The binder covers a patch of helices and loops on the SCP orthologue domain-containing protein of Bifidobacterium aquikefiri, including the target's C-terminal tail. It is a nanobody, numbered sequentially along its chain. Every structure here, and every verdict on binding, comes from computation rather than measurement.

Target: MQQWAEGARRMLPAQAGEEERSRFVSPDLPRAVWAMSVRYSLYLLQLRAPGPGVEVRVAPWGAVKILDGPASDPHNLTPPDVIELEPDVWLRLACGITTWSEEKQAGHISAIGERDDLSRLLPLV

Starting nanobody: QVQLQESGGGLVQAGGSLTLSCAVSGLIDSVHAVGWFRQAPGKEREFVAAITLILGITYYTDSVKGRFTISRDNAKNTVFLQMNSLKPEDTAVYYCAAELKGVEGRAYKQEVYGYWGQGTQVTVSS

Co-folded model of the target and the binder:
Amino acid sequence: MQQWAEGARRMLPAQAGEEERSRFVSPDLPRAVWAMSVRYSLYLLQLRAPGPGVEVRVAPWGAVKILDGPASDPHNLTPPDVIELEPDVWLRLACGITTWSEEKQAGHISAIGERDDLSRLLPLV
Amino acid sequence: QVQLQESGGGLVQAGGSLTLSCAVSGLIDSVHAVGWFRQAPGKEREFVAAITLILGITYYTDSVKGRFTISRDNAKNTVFLQMNSLKPEDTAVYYCAAELKGVEGRAYKQEVYGYWGQGTQVTVSS
Repeated sequence: MQQWAEGARRMLPAQAGEEERSRFVSPDLPRAVWAMSVRYSLYLLQLRAPGPGVEVRVAPWGAVKILDGPASDPHNLTPPDVIELEPDVWLRLACGITTWSEEKQAGHISAIGERDDLSRLLPLV
Repeated sequence: QVQLQESGGGLVQAGGSLTLSCAVSGLIDSVHAVGWFRQAPGKEREFVAAITLILGITYYTDSVKGRFTISRDNAKNTVFLQMNSLKPEDTAVYYCAAELKGVEGRAYKQEVYGYWGQGTQVTVSS
């Protein structure tokens, strides 16, 4: 995560109160840096909020299940609670660069189900 | 459950340098970021710089970028603000503050900082 965070830091606006969209950084970094950062941050998320209730997907690097509640079960037609994010969206949130509401208002969060807001778990680091 | 103590303030001539320190104690593992804010007489408190303790992501207000450097020690219980090329307009009381993990918001927004030090005076004379 340090390499990813440093790449993101170099792109961030320095002045307080700058436009919201200027914080939506997506640094150009090696594939391995993205993969390790996503996997580690998803591990931290699961550690903070263990449970089978919500699947958080950050393709192509990983997915975890978090939070209490019934697991999805296709045999019983239980619909899944699923949150899907791009890797840069997820890593901005995990590092505290952007907030959940900012990314949702920008259309960057795909969520199915009632448990569709992770803001109370963020930032992770 | 987090305590912050500033030190290193004083009187310095314009063009000079000072290093401020912020000692963080208590539930240090709960802290996401440490920020520096300043308040000049008759003005609102304003953001100066911040650092995230685990990843070392730094933020600066434009008026100090290139002159001030925020850093942390290896134990991550002390945060430093190196202030170079000081100007009379840098004169203020400087406060350090802590933002906890699980509190969302932008590092330059003072409302995300739940714990504050008592401040240290910096005076830059011409």

## Variant 1: L55I

Problem: In CDR2, L55 rests against target M1, Q2, A5, C95 and V125. Does L55I cost any predicted binding?

Solution: No, it gains, and becomes the best design so far. I55 leaves target M1 and Q2, keeps the other three, and adds a backbone hydrogen bond to target R9. Branching nearer the backbone may seat it better on this largely nonpolar spot.

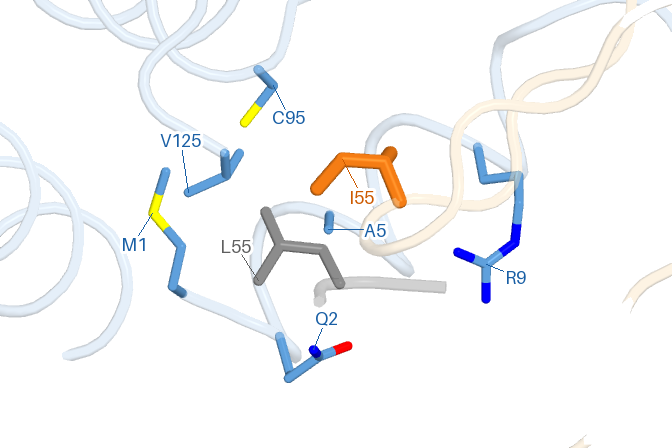
L55I beside target A5, R9, C95 and V125, with the old side chain gray, the new one orange and the target blue. Dashes in these pictures mark polar contacts in a single prediction; the discussion ignores those that don't recur across predictions.

## Variant 2: R106L

Problem: In CDR3, R106 forms a salt bridge with target E102, hydrogen-bonds to target S22 and the I97 backbone, and touches target E19 and T99. Would R106L give a better predicted binder?

Solution: No, a worse one. L106 lies against target R23 and T99, and binder Y108 loses target E19. Leucine cannot replace arginine's polar bonds, which probably explains the drop.

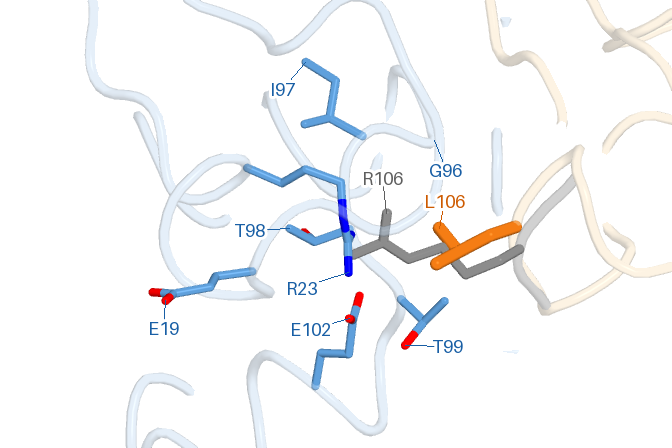
R106L among target E19, R23, T99 and E102.

## Variant 3: G102P

Problem: G102 in CDR3 makes a backbone-to-backbone hydrogen bond with target P123. Is G102P expected to hold on as well?

Solution: No, far less well, and no reliable bound structure emerges. Proline lacks a backbone NH and restricts the chain, either of which could disrupt pairing with the target's tail.

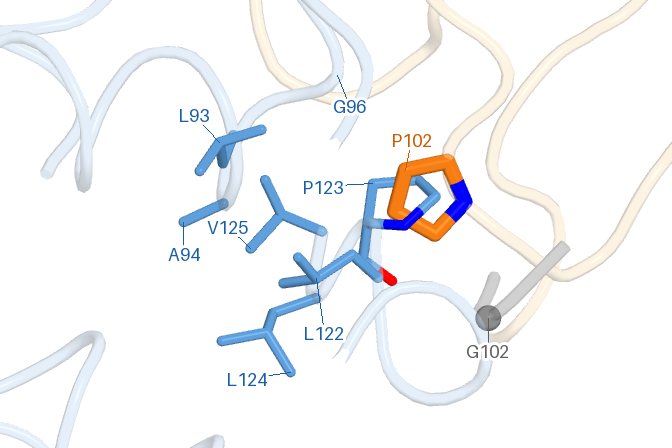
G102P, overlaid on the earlier design's pose, near target L122, P123 and L124.

## Variant 4: K101I

Problem: K101 in CDR3 lies along target L124 and V125. Does K101I carry a predicted cost?

Solution: Yes, a large one, with no trustworthy placement on the target. Despite those nonpolar neighbours, lysine's flexible reach may matter, or its charge near the target's C-terminus.

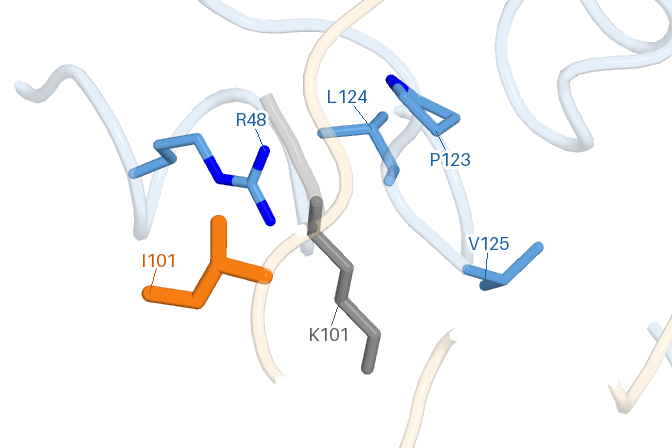
K101I next to target R48, L124 and V125.

## Variant 5: I54V/G102R

Problem: I54 in CDR2 touches target V125, while G102 pairs with the backbone of target P123. Would ordering I54V/G102R bring better predicted binding?

Solution: No, binding is modelled as weaker. Both contacts survive, and V54 adds a backbone hydrogen bond to target Q2, but R102 presses against target R48 and binder I55 loses its bond to target R9. Repulsion between the arginines is plausible, though neither swap is tested alone.

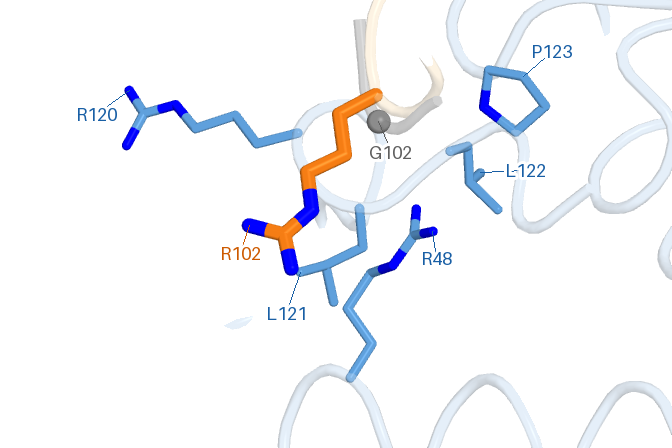
G102R close to target R48, L122 and P123.

## Variant 6: Y59F/G105A

Problem: Y59 in CDR2 grazes target G96 and I97, and G105 in CDR3 grazes target T99. Does Y59F/G105A keep the predicted grip?

Solution: No, it holds on far less well. F59 brushes target A16, and A105 brushes target G96, T99 and P123. Elsewhere, binder I55, K101 and R106 each lose a contact. The missing hydroxyl or the added methyl may shift the fit, but their effects cannot be separated.

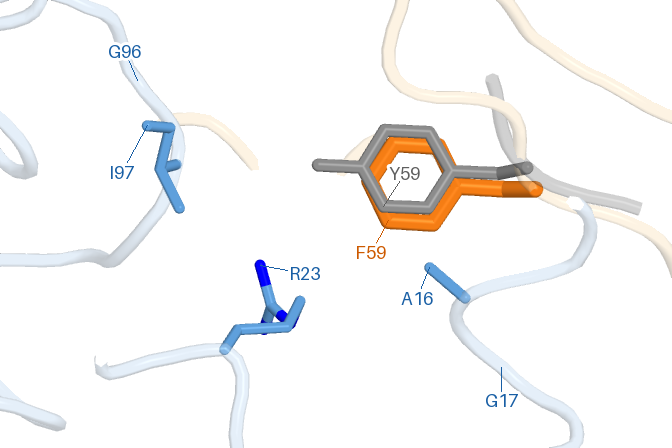
Y59F near target A16, G96 and I97.

## Variant 7: K101V

Problem: K101 still sits against target L124 and V125. Does K101V sacrifice any predicted binding?

Solution: Yes, a great deal, and the complex is again uncertain. Valine and isoleucine are both short, uncharged and branched near the backbone, so these results cannot say which property hurts.

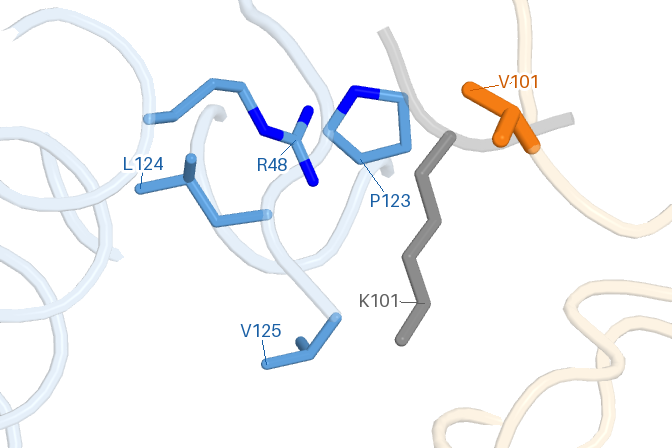
K101V alongside target R48, L124 and V125.

## Variant 8: I57V

Problem: I57 in CDR2 contacts target L12 and I97. Would I57V make a better predicted binder?

Solution: No, an equivalent one, so I57 stays. V57 keeps target L12 but loses I97, while binder Y59 gains a hydrogen bond to target R23. The extra methyl group seems dispensable.

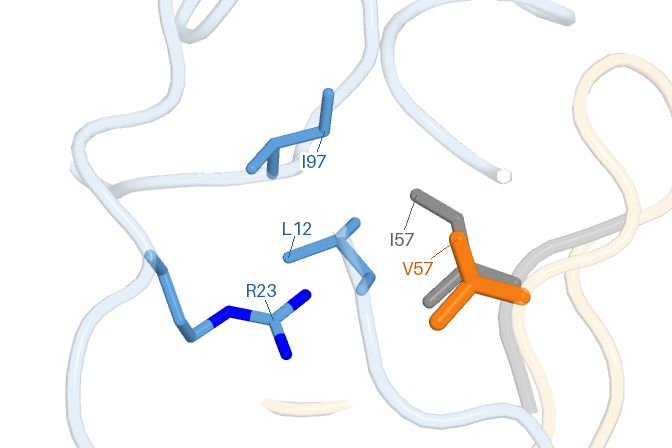
I57V with target L12, R23 and I97.

## Variant 9: Y59I

Problem: Y59 makes only light contact with target G96 and I97. Is Y59I expected to hold the target as firmly?

Solution: No, far less firmly, with no convincing bound arrangement. Such light contacts do not explain the loss. Tyrosine may support the binder's own shape, which would also fit the Y59F/G105A result.

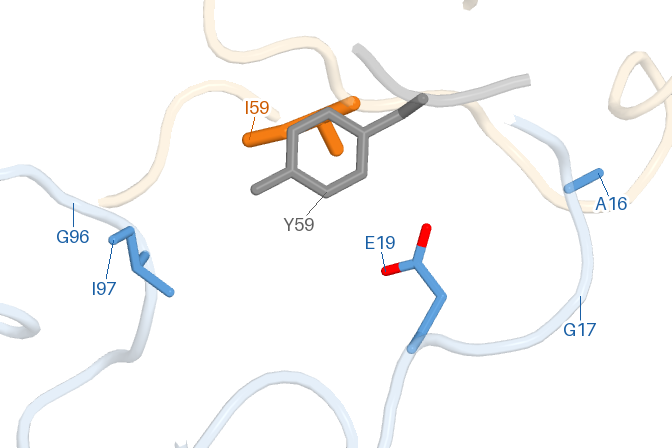
Y59I near target A16, G17, G96 and I97.

## Variant 10: G102D

Problem: G102 bonds to target P123 through its backbone. Does G102D cost anything in modelled binding?

Solution: Yes, much is lost, and the binder cannot be placed reliably. Aspartate might seem to suit nearby target R48, yet proline, arginine and aspartate all appear in weaker designs. The position probably needs glycine's small size or backbone freedom.

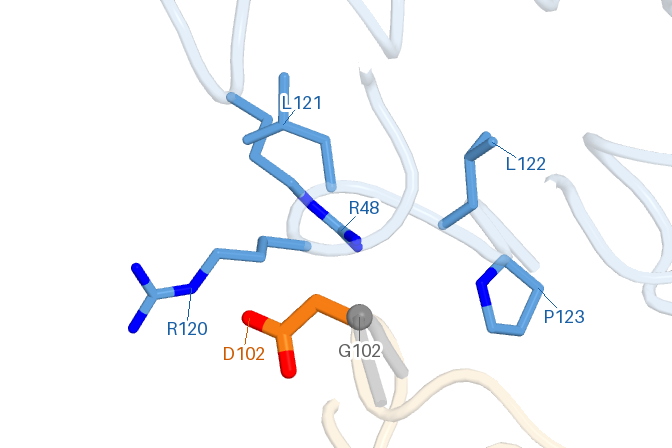
G102D beside target R48, L122 and P123.

## Variant 11: V103I/R106H

Problem: V103 in CDR3 pairs with the backbone of target L122. R106 bonds to target S22, I97 and E102. Would ordering V103I/R106H improve predicted binding?

Solution: Yes, it gives a better binder, and both swaps are carried forward. I103 keeps the backbone bond, while H106 hydrogen-bonds to target R23 and E102. Binder D62 also gains a hydrogen bond to target Q15. Histidine can donate and accept hydrogen bonds, which may suit these oppositely charged partners, but the gain belongs to the pair of swaps.

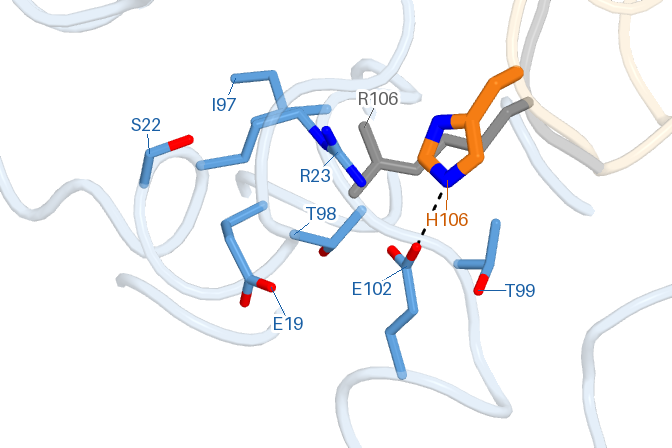
R106H among target S22, R23, T99 and E102.

## Variant 12: I28T

Problem: I28 in CDR1 has no lasting contact with the target. Does I28T hold on as well in the prediction?

Solution: Yes, about as well, and the swap is not kept. T28 also stays clear of the target, so its added polarity probably matters little.

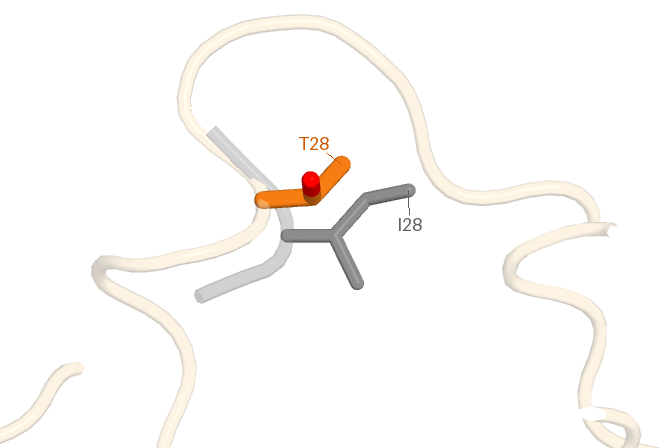
I28T, with no target residue close enough to draw.

## Variant 13: I55L/H106R

Problem: I55 touches target A5, C95 and V125 and bonds to target R9, while H106 bonds to target R23 and E102. Does restoring the starting residues with I55L/H106R cost predicted binding?

Solution: Yes, heavily. L55 bonds to target Q2 instead of R9, and R106 regains the salt bridge to target E102 but loses target R23. Binder F47 and Y60 both lose target A16. This agrees with the earlier preference for I55 and suggests that I103 is not enough alone, without isolating the role of H106.

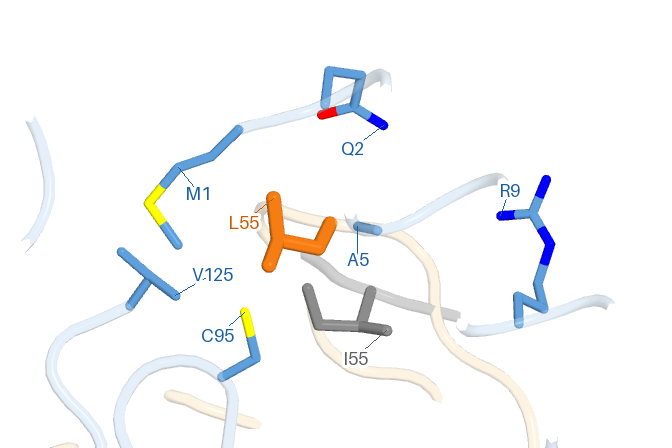
I55L beside target M1, Q2, A5, R9, C95 and V125.

## Variant 14: L53V

Problem: L53 in CDR2 makes no persistent target contact. Would L53V yield a better predicted binder?

Solution: No, a comparable one, so L53 remains. V53 does not engage the target either, which likely explains why shortening the side chain changes little.

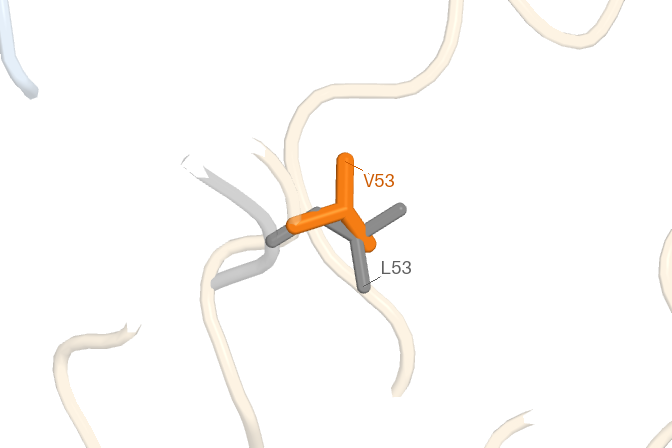
L53V, with no target residue within drawing range.

## Variant 15: E99F

Problem: E99 in CDR3 has no regular partner on the target. Is E99F expected to hold on as well as the best design so far?

Solution: Yes, and even better, so it is kept. F99 makes no stable target contact, though binder E104 gains a hydrogen bond to target S101 and stops resting against target W100. These contacts do not clearly explain the gain; phenylalanine might help shape CDR3 from within.

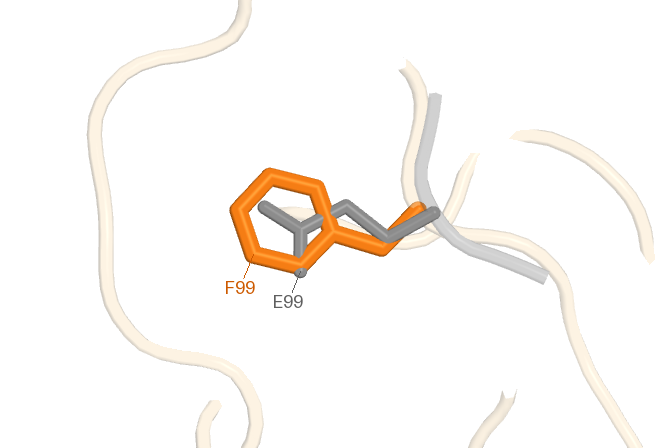
E99F, with no target residue near enough to show.

## What this target wants

The best design overall carries L55I/E99F/V103I/R106H. It is predicted to bind far better than the start, with a confidently modelled interface.

Final nanobody: QVQLQESGGGLVQAGGSLTLSCAVSGLIDSVHAVGWFRQAPGKEREFVAAITLIIGITYYTDSVKGRFTISRDNAKNTVFLQMNSLKPEDTAVYYCAAFLKGIEGHAYKQEVYGYWGQGTQVTVSS

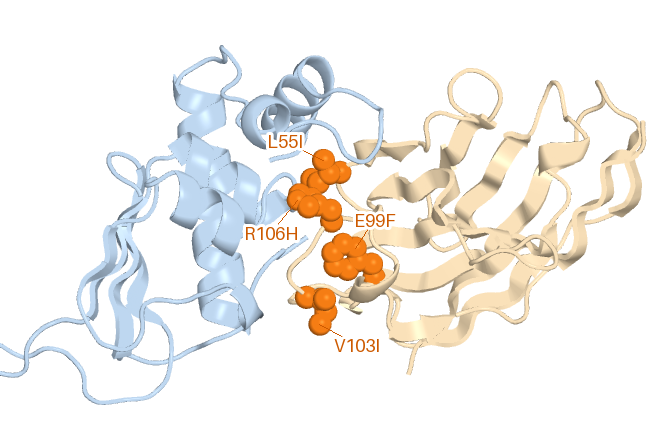
The final complex, with the target pale blue, the binder pale orange and the side chains that differ from the start as orange spheres.

The predictions favor a CDR3 that pairs its backbone with target L122 and P123 through G102 and I103, while K101 lies along target L124 and V125. They favor a polar residue at binder position 106, with histidine linking target R23 and E102 in the best design, and phenylalanine over glutamate at position 99. In CDR2, they prefer isoleucine at 55 against target A5, C95 and V125. Binder H32, Y60, E104 and Y108 also contribute contacts but are never varied.

Binder positions 28, 53 and 57 tolerate the swaps tried. The predictions argue against replacing G102, putting isoleucine or valine at 101, putting leucine at 106, or disturbing Y59, alone or together with G105.